# Side-chain swaps in an antibody Fv against a HicB family antitoxin

The surface that the binder covers on this HicB family antitoxin, from a type II toxin-antitoxin system, spans one side of a helix, the neighbouring strands and a short loop. It mixes acidic side chains with aliphatic and aromatic ones. All structures and effects described here are predictions, and none has been tested by experiment.

Target sequence: MKHITITAELIKEEEGGYTVYCPELDVYTQGDDIEDAIKNLKEAAELHIEELGIENIKLKEIQRRQIEMVV

Starting Fv: VH: EVQLVESGGGVVQPGGSLRLSCAASGFTFSKYDMHWVRQAPGKGLEWVSVIKYKKGKKYYADSVKGRFSISRDDSKNSLYLQMNSLRTEDTALYYCAKDGSDSGRARVLLNFAIDVWGQGTTVTVSS VL: QSVLTQPPSASGTPGQRVTISCSGSSSNPFRYPINWYQQLPGTAPKLLIYSSIYRPSGVPDRFSGSKSGTSASLAISGLQSEDEADYYCAARYSGGRVVFGGGTKLTVL

Co-folded model of the target and the binder:
């Protein structure tokens, strides 16, 4: 069993719910709340990996920074 | 079986109005975003509008904004398109279309796809 | 709005592999998943590929999709006469707004 770590980027929609993106795999989905969105992303990522095969996937390197701005 | 049946098309003069309807069946209508997509004779597909299921937020293509109004009635499983100030370039076959799918393994990935289309209703705008 | 660019036509003979491209520009929202639709003559469009690479149930595995950068491709291997149709790529913007490519008429010789 191989373990990989992926990122869930969550965007709260104005109409409710969340769009969620995994930059490592270039996979999108959505959910009704944060927990649902993360569950759906995990499922979508598993399907993506299953379709392509883990050995054929180049995981993108993701670095994050938080930047303080004065507005 | 998911079915979408459009109606209300017809022939109208420029500046006129029409109201299209779409009767939906075979799925829980109130849990899906719904679209209108049109196709002018001999031309490609053009997205027209969407209405979101949760809070009813609406978005329109720039070409129809201010003239068309999308709406839904979840109690009647129905989608509507009110078309005002019609122009000859609005002549097209208008499709009702369902966003996403709630079936099988693909549910989470179909959230970004139109998966079912109706047969369309024809709108002709001519003098 | 940004236009997804497809060749207006493509052709092949039975048994061959055909590729249809879908290209964006630097201002294109091509970061989003690409869907492909098949429109047989006189019929409504049918979802062929979703999220760039997946096939709905009932779509043969000879249809495949890929995406790289600002470009996506639909490939049809083992071409058959019933594949003669118009093919459209599409991208979703935020809020559920959709942009279609101009379409590609595939002719099977």

Numbering runs sequentially along each chain. Binder residues are labelled VH or VL, and all others belong to the target. Each variant is built on and compared with the reference, the best design so far. Initially this is the starting Fv, which cannot be placed reliably on the target.

## VH K52S

VH K52S is predicted to be tolerated, and the reference stays. The swap removes a positive charge from CDR-H2, but neither complex is modelled well enough to assign contacts.

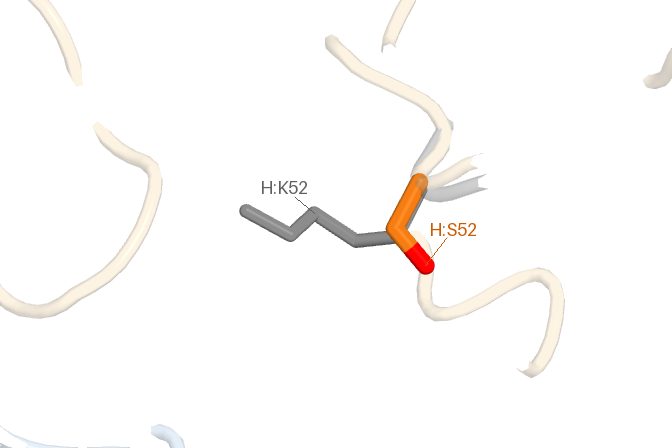
VH K52S, old binder overlaid on the new pose, has no target residue near enough to draw; close-ups show old side chains in gray, new ones in orange and target residues in blue. The close-ups each come from a single predicted structure, whose polar contacts are dashed; the text follows the consensus of the predictions, so the two can differ.

## VH N111R + VL Y54R

With VH N111R + VL Y54R, computed binding goes down. Arginines enter CDR-H3 and CDR-L2, yet the placement remains uncertain. Extra positive charge is evidently not sufficient, even against an acidic target.

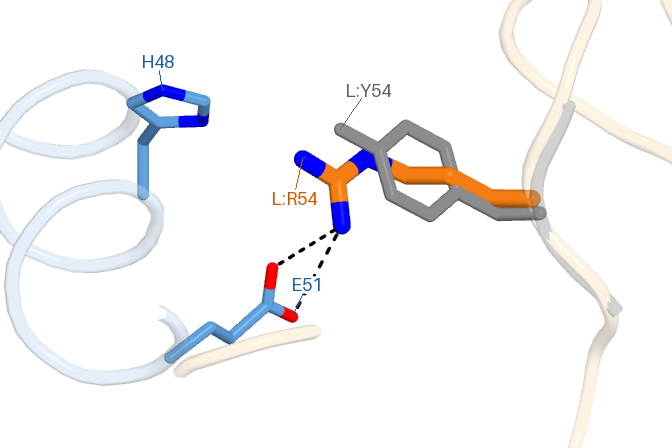
VL Y54R with His48 and Glu51, old binder overlaid on the new pose.

## VH L109I + VL Y32L + VL P33I

VH L109I + VL Y32L + VL P33I is a poorer predicted binder. A CDR-H3 leucine changes its branching, while CDR-L1 loses an aromatic ring and a rigid proline. No dependable contacts explain the decline.

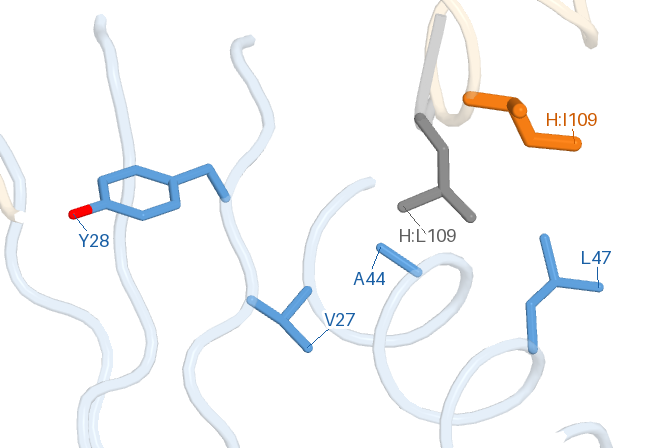
VH L109I with Val27, Tyr28, Ala44 and Leu47.

## VH Y53P + VH F112Y + VL R31S

VH Y53P + VH F112Y + VL R31S is predicted to weaken binding. The swaps constrain the CDR-H2 backbone, add a hydroxyl to CDR-H3 and remove a charge from CDR-L1. The pose is still unsettled, leaving the cause unknown.

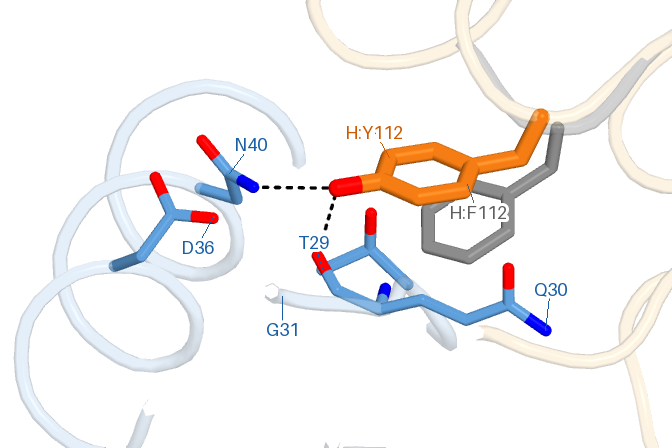
VH F112Y with Thr29, Gln30, Gly31, Asp36 and Asn40, old binder overlaid on the new pose.

## VH L109S + VL Y32S + VL Y54R

VH L109S + VL Y32S + VL Y54R is expected to be a weaker binder. Large, mostly nonpolar side chains give way to polar ones. Lost hydrophobic surface may matter, though there is no trustworthy interface to check.

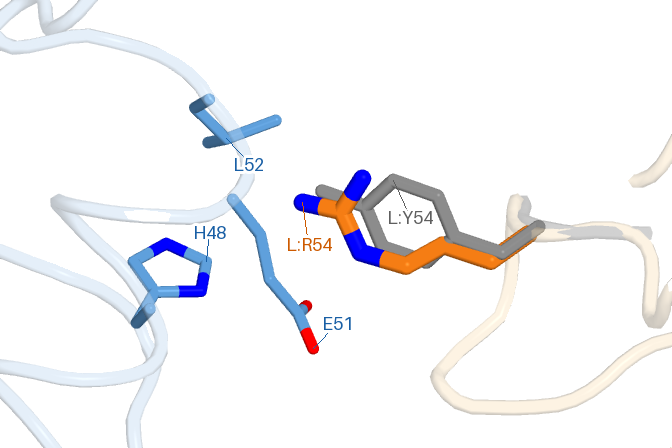
VL Y54R with His48, Glu51 and Leu52, old binder overlaid on the new pose.

## VH L109D + VH F112S + VL Y54D

VH L109D + VH F112S + VL Y54D is predicted to be damaging. It trades bulky side chains for small ones and brings negative charge to an acidic target. Either could hurt, but the pose is too uncertain to tell.

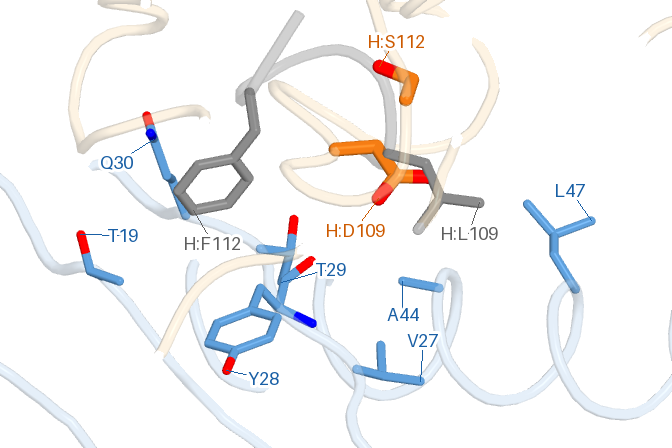
VH L109D + VH F112S with Thr19, Val27, Tyr28, Thr29, Gln30, Ala44 and Leu47.

## VH K55R + VL Y32H

VH K55R + VL Y32H leaves computed binding about level, so the starting Fv remains the reference. CDR-H2 keeps its charge and CDR-L1 keeps a ring, and no clear binding mode emerges.

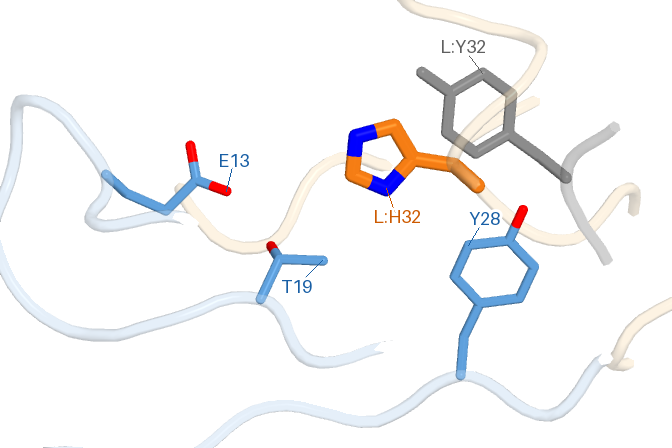
VL Y32H with Glu13, Thr19 and Tyr28.

## VL Y54F

VL Y54F is predicted to be advantageous and becomes the reference. The Fv now has a well-defined pose, with VL Phe54 of CDR-L2 resting against Leu47, His48 and Glu51 on the helix. Only a hydroxyl has gone, which suggests that this patch suits a nonpolar ring, perhaps because a hydroxyl there would shed water without finding a partner.

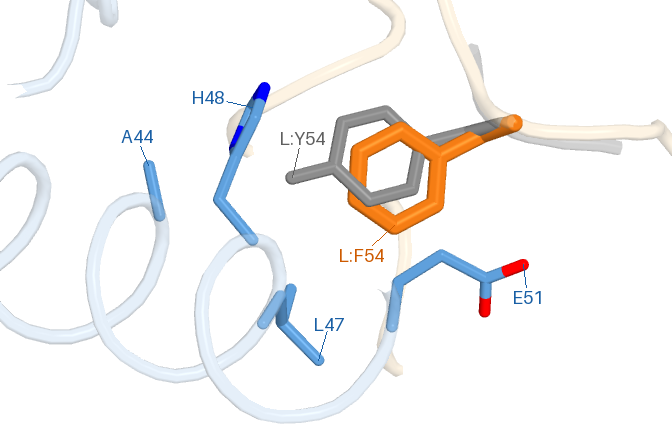
VL Y54F with Ala44, Leu47, His48 and Glu51.

## VH K52R

VH K52R is predicted to be tolerated, without displacing the reference. VH Lys52 lies against Glu15 in the target's loop and forms a salt bridge with it, whereas arginine keeps only the packing. Meanwhile VH Lys54 comes to touch Glu15, and VH Lys55 hydrogen-bonds to the Glu14 backbone and, through its own backbone, to Glu15. These gains may offset the lost bridge.

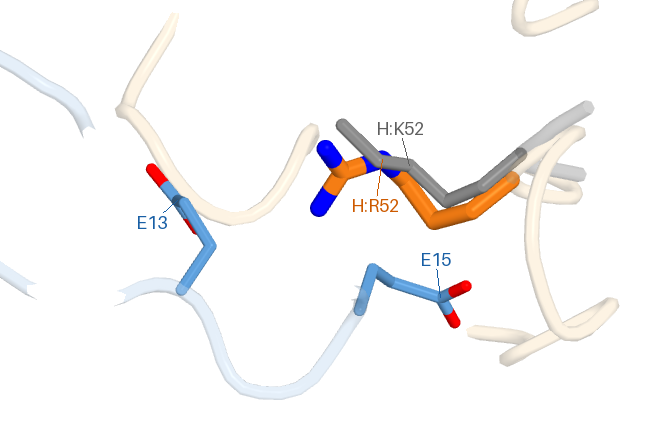
VH K52R with Glu13 and Glu15.

## VH R105I + VL I53V

Computed binding goes down sharply with VH R105I + VL I53V. In the reference, VH Arg105 of CDR-H3 lies along Leu47 and pairs with Glu50, while VL Ile53 of CDR-L2 covers His48 and Leu52. Isoleucine cannot form that salt bridge and valine has less reach, so either swap could account for the pose becoming unreliable.

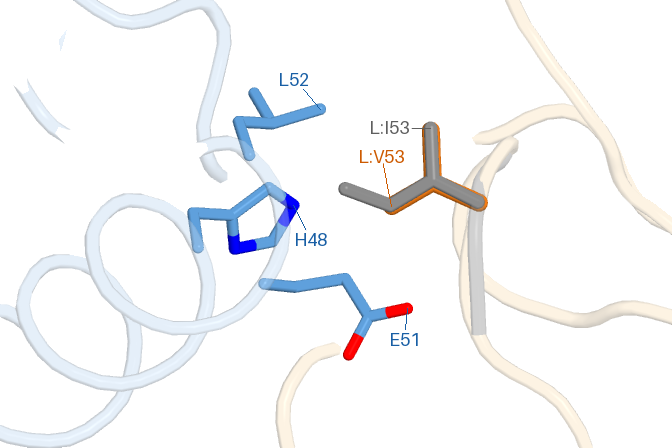
VL I53V with His48, Glu51 and Leu52, variant overlaid on the earlier pose.

## VH L109G + VL F54I

VH L109G + VL F54I is a poorer predicted binder and has no settled pose. Glycine deletes the side chain that meets Ala44 and Leu47, and isoleucine replaces the flat ring beside Leu47, His48 and Glu51. Both probably thin the packing on the helix, in unknown shares.

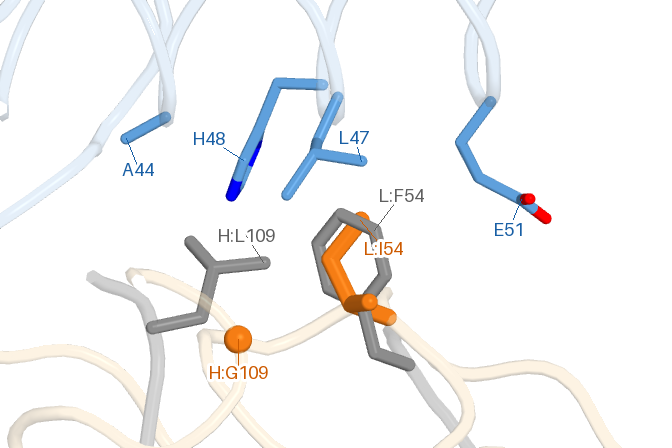
VL F54I + VH L109G with Ala44, Leu47, His48 and Glu51.

## VL F54S

VL F54S is expected to be a much weaker binder, and the defined pose is lost. Serine is small and polar, and presumably cannot cover Leu47, His48 and Glu51 as phenylalanine does. This lone swap supports the ring's importance.

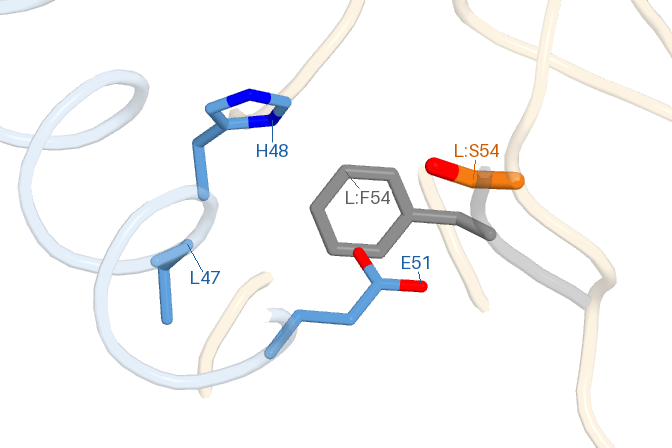
VL F54S with Leu47, His48 and Glu51.

## VH A106Y + VH F112L

VH A106Y + VH F112L is predicted to strengthen binding greatly and is the new reference. In CDR-H3, VH Ala106 makes no consistent contact, but tyrosine reaches Leu47. VH Leu112 sits on the same strand residues as the phenylalanine it replaces: Tyr28, Thr29 and Gln30. Elsewhere, VL Arg31 gains a salt bridge to Glu9 and packing against Tyr21. Fuller burial of Leu47 is a plausible cause, although neither swap is tested alone.

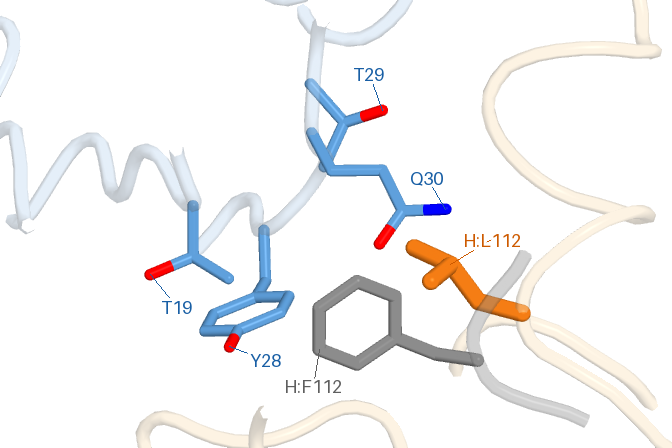
VH F112L with Thr19, Tyr28, Thr29 and Gln30.

## VH R105K + VH Y106A + VH V108P

VH R105K + VH Y106A + VH V108P is predicted to be severely damaging, and the placement becomes uncertain. Lysine keeps the charge that pairs with Glu50 but is shorter, and alanine gives up the ring on Leu47. VH Val108 nestles against Asn40, Glu43 and Ala44 and makes a backbone hydrogen bond to Thr29. Proline, lacking an amide hydrogen, may break that bond. Any of the swaps could be responsible.

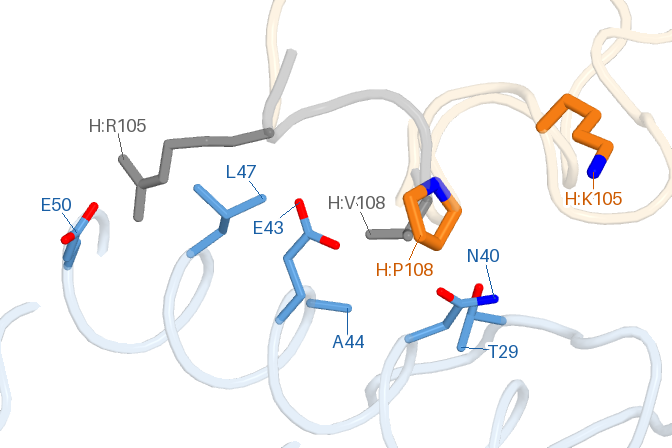
VH V108P + VH R105K with Thr29, Asn40, Glu43, Ala44, Leu47 and Glu50.

## VH Y59R + VL F30G + VL S94R

With VH Y59R + VL F30G + VL S94R, computed binding goes up, and this variant takes over as the reference. In CDR-H2, VH Arg59 replaces a hydrogen bond to Glu15 with salt bridges to Glu14 and Glu15. In CDR-L3, VL Ser94 only grazes Glu13, Thr19 and Tyr28, whereas arginine lies against Ile11 and Glu13 and forms a salt bridge with the latter. VL position 30 merely brushes Asp26 before and after, and VL Arg31 gains contact with Tyr28. Charge pairing with the run of glutamates is the likeliest explanation, though no swap is isolated.

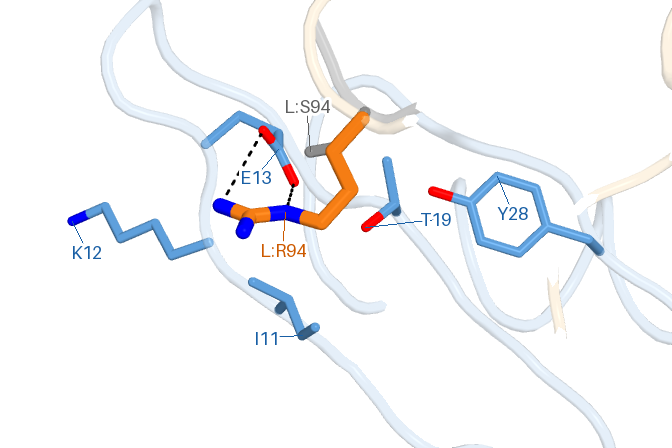
VL S94R with Ile11, Lys12, Glu13, Thr19 and Tyr28.

## VH R105H

VH R105H is a far poorer predicted binder, with no dependable pose. Histidine is shorter than arginine and mostly uncharged, so it probably cannot both cover Leu47 and pair with Glu50. The variants carrying isoleucine or lysine here fit that reading, but only this one changes the position alone.

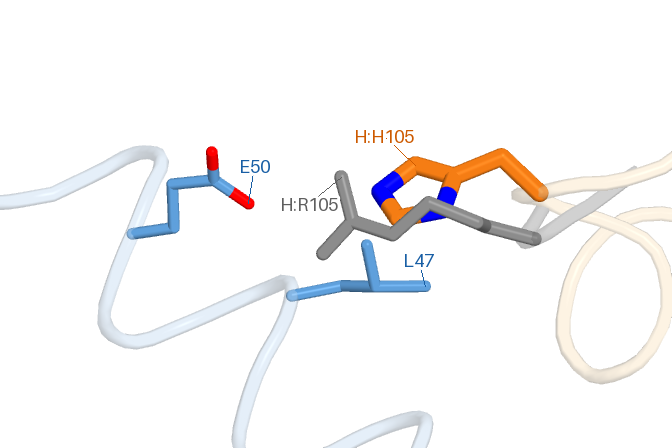
VH R105H with Leu47 and Glu50.

## The resulting design and what the target wants

The best design carries VH Y59R + A106Y + F112L and VL F30G + Y54F + S94R. It is expected to be a much stronger binder than the starting Fv, and its interface is modelled with confidence.

Its sequence: VH: EVQLVESGGGVVQPGGSLRLSCAASGFTFSKYDMHWVRQAPGKGLEWVSVIKYKKGKKRYADSVKGRFSISRDDSKNSLYLQMNSLRTEDTALYYCAKDGSDSGRYRVLLNLAIDVWGQGTTVTVSS VL: QSVLTQPPSASGTPGQRVTISCSGSSSNPGRYPINWYQQLPGTAPKLLIYSSIFRPSGVPDRFSGSKSGTSASLAISGLQSEDEADYYCAARYRGGRVVFGGGTKLTVL

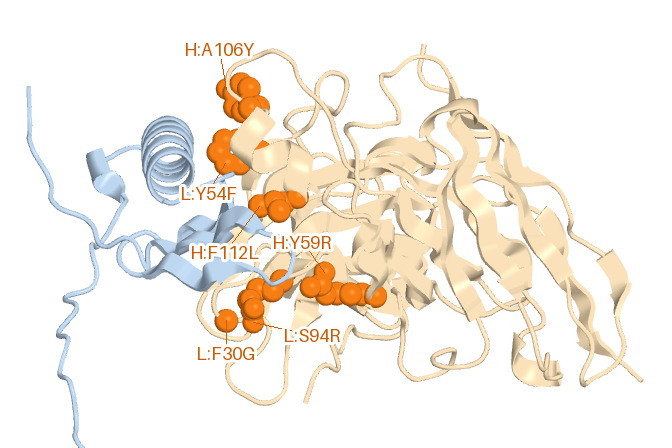
The whole final complex, with the target in pale blue, the binder in pale orange and side chains that differ from the start as orange spheres.

On the helix, the predictions favor large side chains around Leu47 and His48. The clearest cases are a nonpolar aromatic ring at VL 54 and an arginine at VH 105 that also reaches Glu50. VH Tyr106, VH Leu109 and VL Ile53 complete this cover, on evidence from combined swaps only.

On the strands, the model favors nonpolar packing along Tyr28 to Gln30, supplied by VH Leu112, VL Tyr32 and VL Pro33, with the VH Val108 backbone bonding to Thr29. Around these, it favors long basic side chains facing acids: VH Arg59 and the CDR-H2 lysines at Glu14, Glu15 and Asp32, VL Arg94 at Glu13, VL Arg31 at Glu9, and framework VL Lys67 at Asp26.

The predictions argue against serine at VL 54 and histidine at VH 105. Less directly, they also discourage other replacements of that arginine, charged residues at VL 54, small or acidic ones at VH 109, and proline at VH 108.